Q: The target is an ArsR/SmtB family transcription factor from Pseudomonadota, with this sequence: MENEDAISALGALAQGTRLDTFRLLVRHEPDGLAAGDIVRQLDVPQNTLSAHLGILARAGLVRSARHSRSIIYRVDLDGLRALTLF

The starting binder is a nanobody, numbered sequentially along its chain: EVQLLESGGGLVQPGGSLRLSCAASGRSISDYIMAWFRQAPGKERELVSEIDLGGKTNYADSVKGRFTISRDNSKNTLYLQMNSLKPEDTAVYYCNALTDGEYGQYEYWGQGTLVTVSS

Co-folded model of the target and the binder:
Amino acid sequence: MENEDAISALGALAQGTRLDTFRLLVRHEPDGLAAGDIVRQLDVPQNTLSAHLGILARAGLVRSARHSRSIIYRVDLDGLRALTLF
Amino acid sequence: EVQLLESGGGLVQPGGSLRLSCAASGRSISDYIMAWFRQAPGKERELVSEIDLGGKTNYADSVKGRFTISRDNSKNTLYLQMNSLKPEDTAVYYCNALTDGEYGQYEYWGQGTLVTVSS
Repeated sequence: MENEDAISALGALAQGTRLDTFRLLVRHEPDGLAAGDIVRQLDVPQNTLSAHLGILARAGLVRSARHSRSIIYRVDLDGLRALTLF
Repeated sequence: EVQLLESGGGLVQPGGSLRLSCAASGRSISDYIMAWFRQAPGKERELVSEIDLGGKTNYADSVKGRFTISRDNSKNTLYLQMNSLKPEDTAVYYCNALTDGEYGQYEYWGQGTLVTVSS
């Protein structure tokens, strides 16, 4: 992991909702959560969460995949491991 | 809001290669989880590959190692490089854009481009 990648990842976690989202997703490994489930558990507006999930994903901390008719969000374990080993 | 237009389909022999393009307009593809789907005659539409907001990719087992999804945000274009093509890859290929938006999920489809793998 390069310094710039680590700075991006740390910056993505430097916000309350993003940190809470990330920690919630860690607790829900390996299954992950849909955005609606995260909204309900954190009691945050949908549009706010969608923006934060995008930031976390672009920083390599969260990934997503289609499952039936839902998008399931999970911790990007490769990204987390790379950051912890930095 | 995003319009998607696929191109690059055609007739190719088994073992051949094709690159599909999906030109997007209206919105940036960087805002969407982008995907390629395909539908063969008499079959249900199936996910071929997807690329998420962070660039992480997923592939159907039937195409792993042969197909590569990529995007070029500067050209607002999604690609599918298809190598080692087989007759069972014959299908209409569709570009798809998906996002969790302000009021739920939004999904957009292109019109499709036909790929035929045959002697």

A: All structures and binding effects here come from computation, and none has been measured.

Q: The first variant combines L53P in the binder's CDR2 with Q105P in CDR3. L53 grazes the target's G54, A57 and R58, while Q105 brushes its R69, S70 and I71. What happens?

A: It ranks far lower than the parent sequence, here the starting design, and cannot be placed reliably on the target. Proline restricts the backbone and may distort either loop, but the two effects cannot be separated.

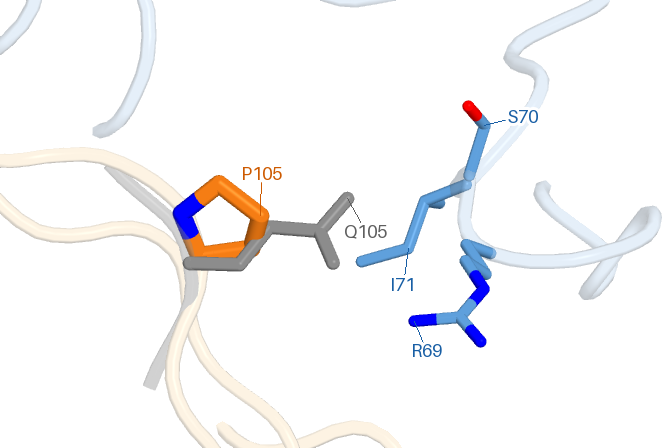
Q105P near target R69, S70 and I71, overlaid on the parent's pose, with the old side chain gray, the new one orange and target residues blue. Dashes in these pictures mark polar contacts in a single prediction; the text goes by what most predictions agree on, which may be fewer bonds.

Q: What about L53E alone, putting an acid at that light contact with the target's helix?

A: This ranks far lower, with no dependable binding position. Although the target's R58 is close, the site may suit a nonpolar side chain better than a charge.

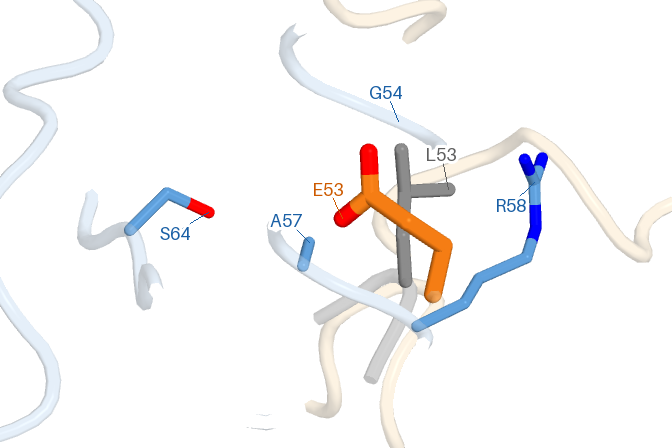
L53E near target G54, A57 and R58, overlaid on the parent's pose.

Q: Binder D100, in CDR3, rests against the target's A35 and Y73, and hydrogen-bonds to Y73 and, through a backbone contact, to S50. How does D100G do?

A: Far lower, and its placement is uncertain. Glycine removes the side chain and loosens the loop, probably costing the binder an anchor.

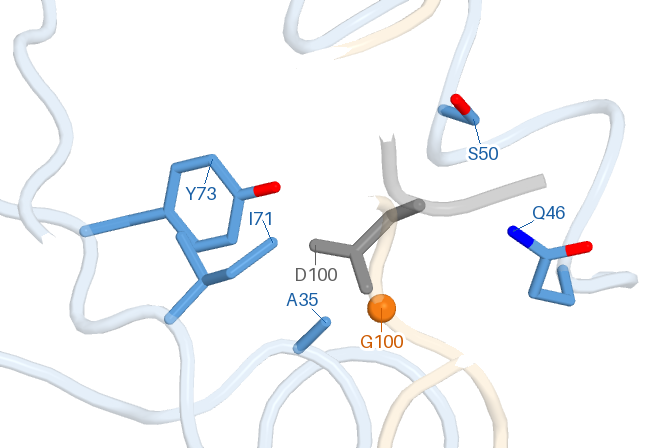
D100G with target A35, S50 and Y73.

Q: And Q105E, where the binder's glutamine skims target R69, S70 and I71?

A: The variant falls far below the parent sequence and has no clear docking position. The shape hardly changes, so the added charge or lost amide donor may matter, though such faint contacts explain little.

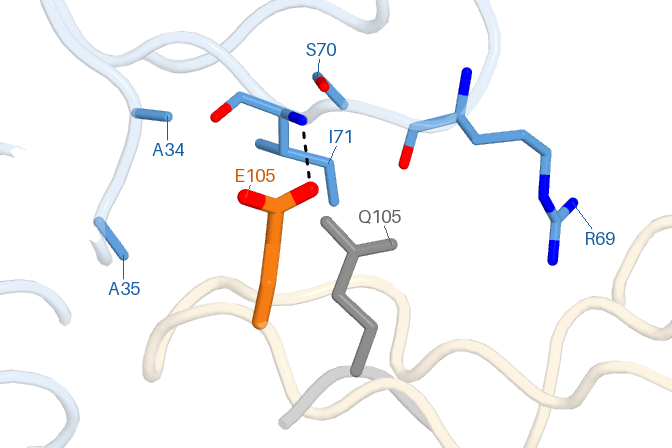
Q105E beside target R69, S70 and I71.

Q: Binder E50, in CDR2, lies against the target's R66, forming a salt bridge with it and a hydrogen bond to its backbone. What does E50D do?

A: It ranks lower. Aspartate only grazes R66, although the binder's I33 gains contact with target S64. The charge is the same, so the likely problem is a side chain one carbon too short.

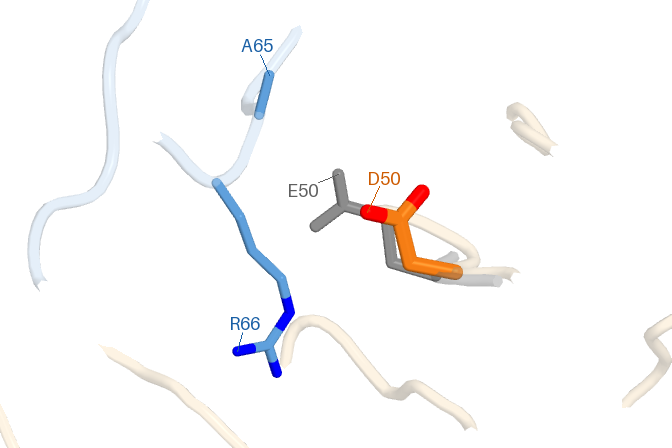
E50D with target A65 and R66.

Q: Next are D31F in CDR1 and G54S in CDR2. Binder D31 has no consistent target contact, and binder G54 lightly meets the target's A57 and R58.

A: Together they rank far lower, leaving the binding arrangement unresolved. Serine might crowd a turn that needs glycine, or losing an acid might matter against this arginine-rich surface, but neither edit is isolated.

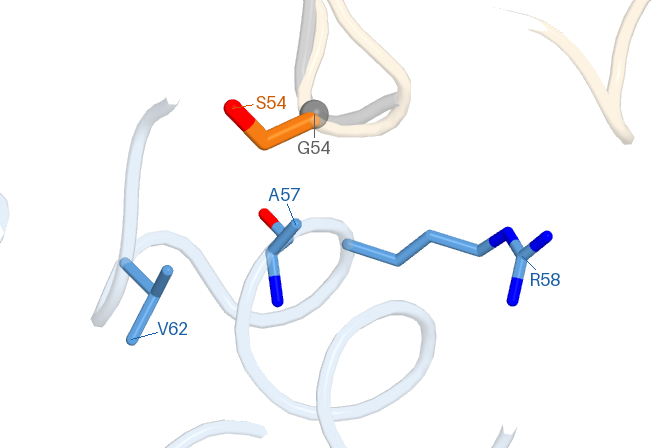
G54S near target A57, R58 and V62, overlaid on the parent's pose.

Q: Binder K56, in CDR2, leans on the target's R63 and forms a salt bridge with its D76. How does K56P fare?

A: It ranks far lower, and no reliable complex emerges. Proline lacks the reach to lie along R63 and may also bend CDR2 out of shape.

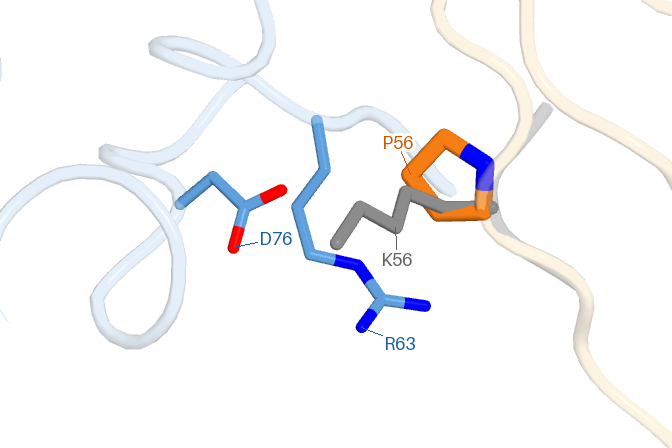
K56P near target R63 and D76, overlaid on the parent's pose.

Q: What about N58Y, at a CDR2 asparagine that just reaches the target's R63, S64 and A65?

A: That one ranks lower. The tyrosine finds no lasting contact, while binder I33 loses its backbone hydrogen bond with target R66 and binder K56 no longer leans on target R63. The larger ring may nudge its neighbors away from the target's strand.

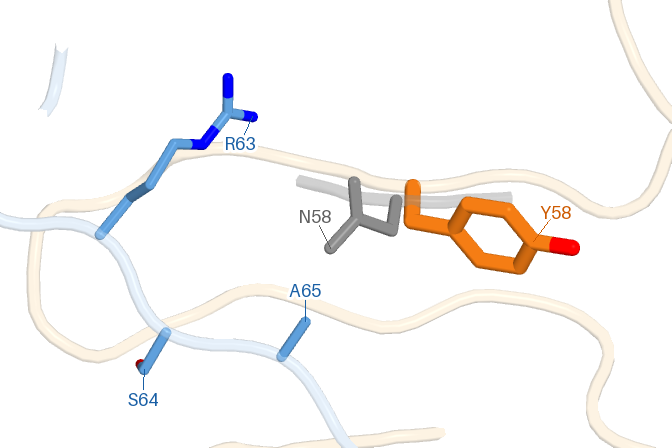
N58Y beside target R63, S64 and A65.

Q: Binder N96, in CDR3, hydrogen-bonds to the target's R66. How does N96E compare?

A: It ranks far lower, even though the glutamate forms a salt bridge with R66. Binder D52, D100 and Q105 also gain contacts with target R63, I71 and R69, respectively. However, the backbone hydrogen bonds from binder I33 to target R66 and binder D100 to target S50 disappear, as does the close fit of binder E50 against R66. A longer, charged side chain seems to disturb the arrangement around this arginine.

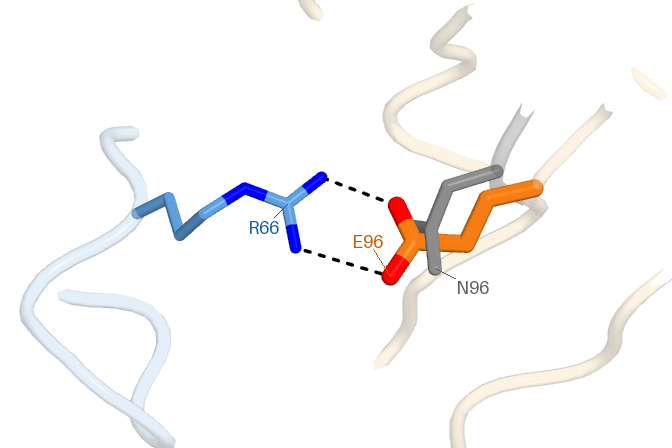
N96E with target R66.

Q: Binder D52, in CDR2, hydrogen-bonds to the backbone of the target's S64. What comes of D52N?

A: A far lower rank, with the binder's position in doubt. Asparagine is nearly the same size, which suggests that the carboxylate itself matters, perhaps as a stronger hydrogen-bond acceptor.

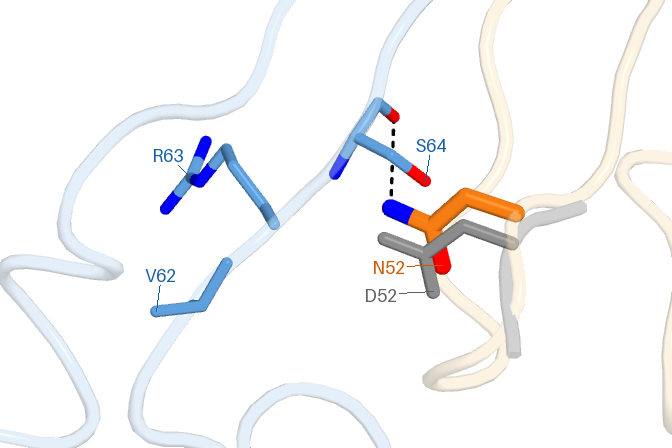
D52N with target V62, R63 and S64.

Q: And D52Y, replacing that same partner of target S64 with a ring?

A: It also ranks far lower and yields no trustworthy placement. Both replacements remove the carboxylate, and tyrosine adds bulk, so a small acid appears to suit this spot.

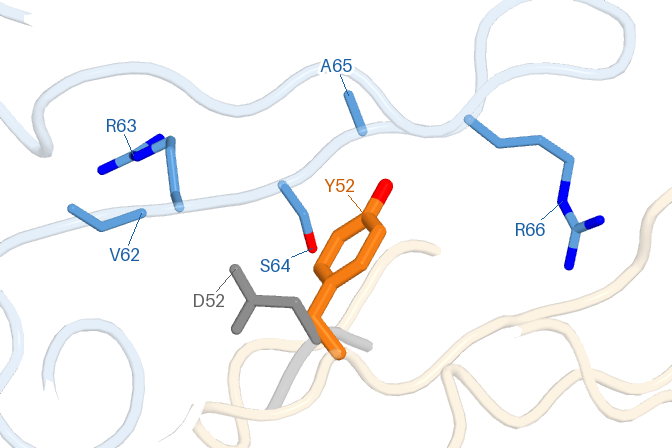
D52Y with target R63, S64 and A65.

Q: Now L53P is paired with L98I. Binder L53 grazes the target's helix, and L98, in CDR3, sits against target R66 and I71.

A: The pair ranks far lower, without a well-defined complex. Isoleucine branches closer to the backbone and may fit poorly, but L53P appeared in another far lower variant, so L98I cannot be singled out.

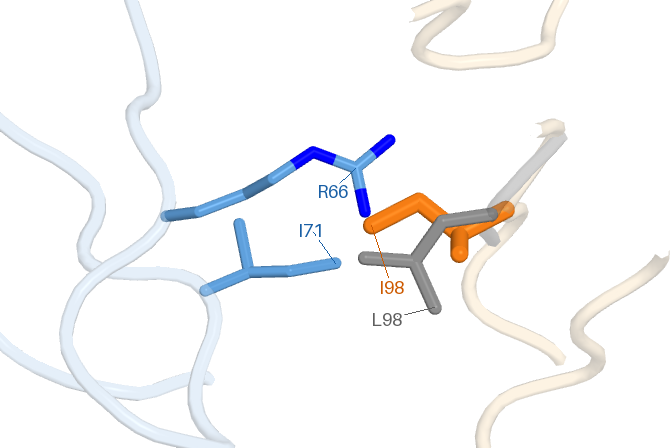
L98I near target R66 and I71, overlaid on the parent's pose.

Q: What if N96G removes the binder side chain that hydrogen-bonds to target R66?

A: The ranking is far lower, and the docking becomes uncertain. Taken with N96E, this suggests that R66 is best met here by a compact, neutral, polar group.

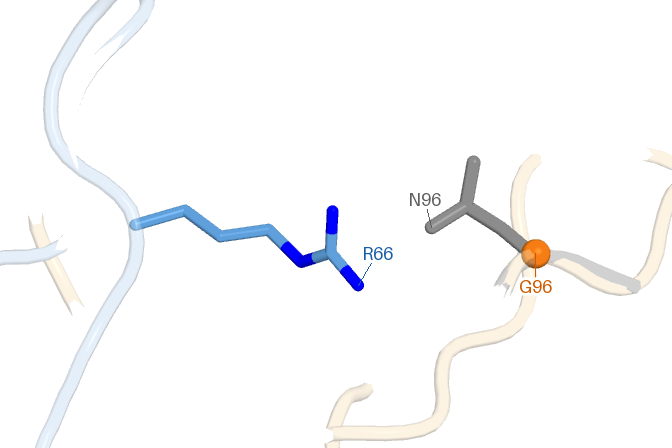
N96G with target R66.

Q: How about K56Y, replacing the binder lysine that contacts target R63 and pairs with target D76?

A: This ranks higher and becomes the parent sequence. Tyrosine keeps the contact with R63 and gives up the salt bridge. A flat ring can lie along an arginine without lysine's like-charge repulsion, which plausibly outweighs that loss. Unlike proline, it also leaves the backbone free.

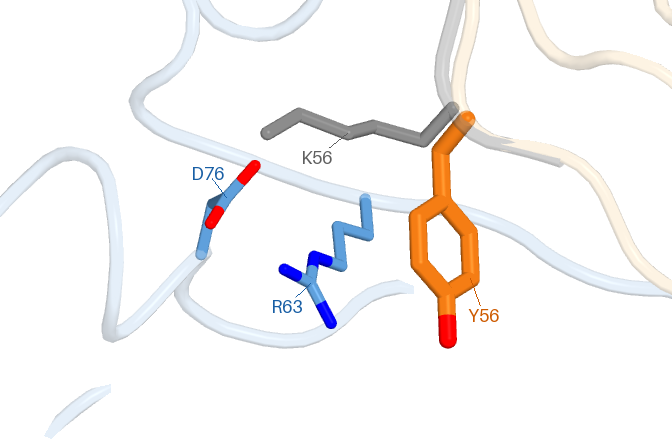
K56Y with target R63 and D76.

Q: With K56Y in place, the next variant adds I33F and L98Y. Binder I33, in CDR1, touches target I71 and makes a backbone hydrogen bond with R66, and binder L98 touches both.

A: It ranks far lower. F33 spreads over the target's S64, A65, R66 and I71 without that hydrogen bond, while Y98 keeps only I71. Binder E50 loses its salt bridge with R66, and binder E102 its contact with target N47. Two rings may overfill this region, though either could be responsible.

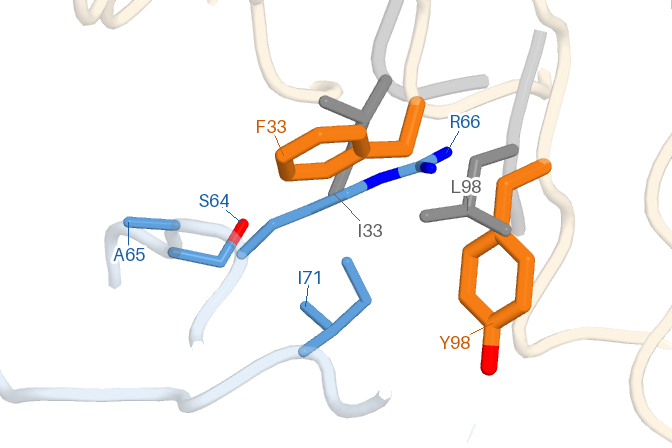
I33F and L98Y with target S64, A65, R66 and I71.

Q: What about I33L with T99R? Binder I33 has those same contacts with target R66 and I71, and T99, in CDR3, only brushes I71.

A: The combination ranks higher, so both edits join K56Y in the parent sequence. L33 nestles against target A65, R66 and I71, while R99 still only brushes I71. The backbone hydrogen bond at position 33 goes, as does one the previous parent made from binder Q105 to the backbone of target R69. Leucine may fit the strand surface better, but neither edit can be credited alone.

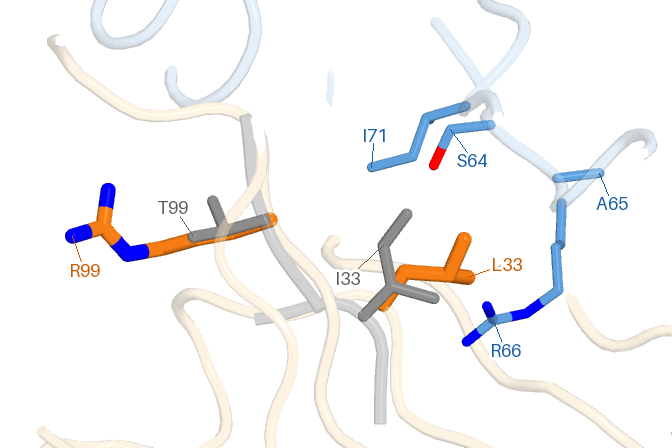
I33L and T99R with target A65, R66 and I71.

Q: On this parent, what does N96I do in place of the hydrogen bond to target R66?

A: It ranks lower. Isoleucine makes no persistent target contact, although binder Q105 gains contact with target S70 and hydrogen bonds to the backbones of R69 and I71. These apparently do not make up for a nonpolar group where the arginine had a polar partner.

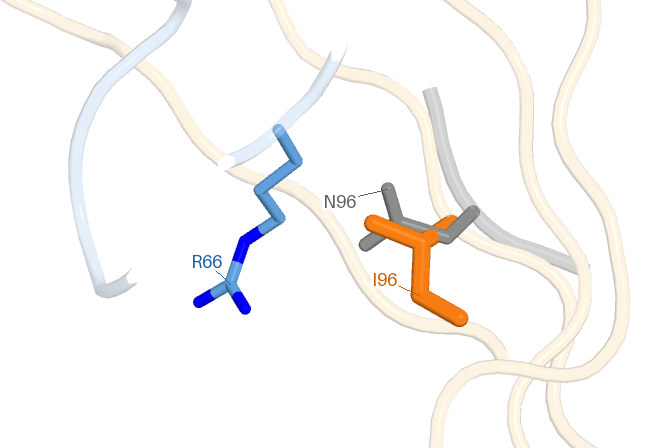
N96I with target R66.

Q: Binder E107, in CDR3, formed a salt bridge with target R66 in the starting design but has no regular contact in the current parent. What about E107D?

A: It ranks about level, and the parent sequence stays. Aspartate makes no regular contact either, so shortening this side chain probably changes little.

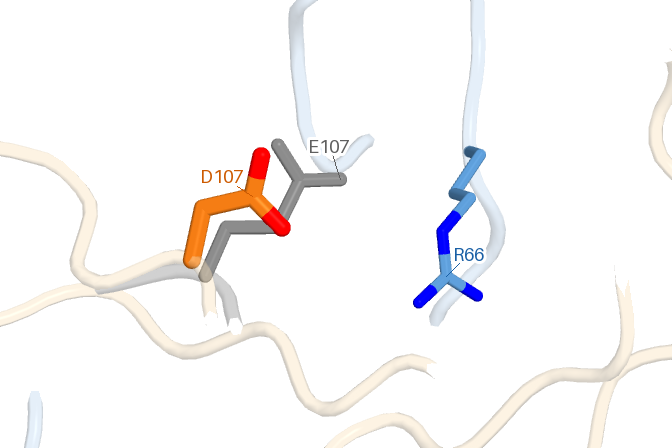
E107D with target R66.

Q: And L53N, at the binder leucine that lightly touches target G54, A57 and R58?

A: The variant ranks far lower and cannot be positioned with confidence. Like L53E, it makes this position polar. Leucine may shield the helix surface or support CDR2, but its sparse contacts do not explain so large an effect.

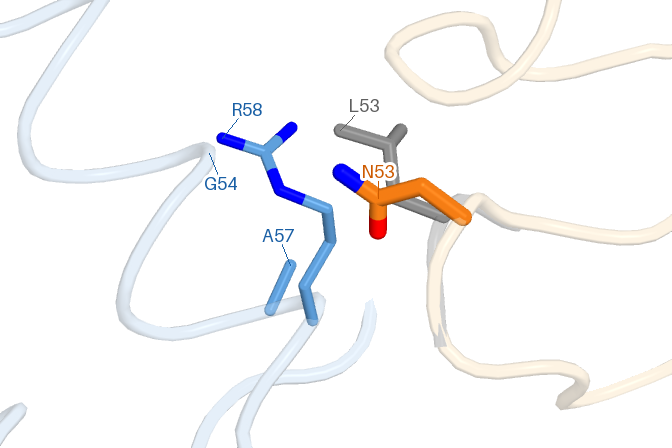
L53N near target G54, A57 and R58, overlaid on the parent's pose.

Q: Which design comes out best overall?

A: The one carrying I33L, K56Y and T99R, which ranks far higher than the start and has a confidently predicted interface: EVQLLESGGGLVQPGGSLRLSCAASGRSISDYLMAWFRQAPGKERELVSEIDLGGYTNYADSVKGRFTISRDNSKNTLYLQMNSLKPEDTAVYYCNALRDGEYGQYEYWGQGTLVTVSS

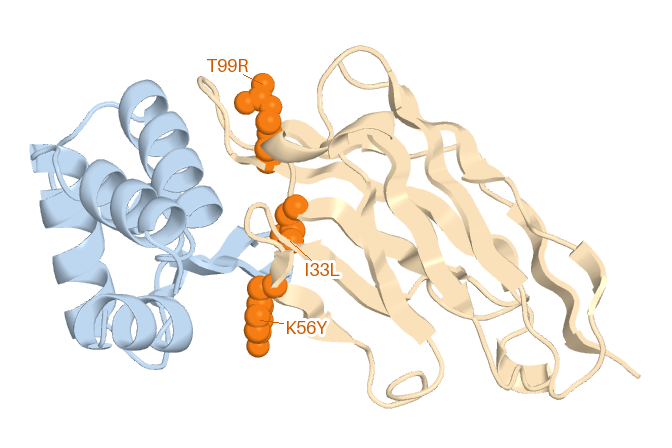
The whole final complex, with the target pale blue, the binder pale orange and the side chains that differ from the start as orange spheres.

Q: What does this target want from a binder?

A: The predictions favor a close fit around the target's R66 and the strands beside it. Binder L33, F37 and L98 surround that arginine, with both leucines also touching target I71. Position 96 favors a neutral asparagine that hydrogen-bonds to R66, and position 50 a glutamate long enough to reach its backbone.

Along the same strand, binder position 52 favors aspartate against the backbone of target S64. Position 56 favors tyrosine, which in the final model both lies against target R63 and hydrogen-bonds to it. Binder D100 holds on at target A35 and Y73. Binder E102 meets target N47 and binder D31 pairs with target R58, though neither was changed alone.

The predictions argue against polar replacements for binder L53, prolines in CDR2, glycine at 96 or 100, tyrosine at 52 or 58, and rings at 33 and 98 together. Extra acids are no shortcut on this arginine-rich surface, since glutamate at 53, 96 or 105 ranks far lower, even where it adds a salt bridge.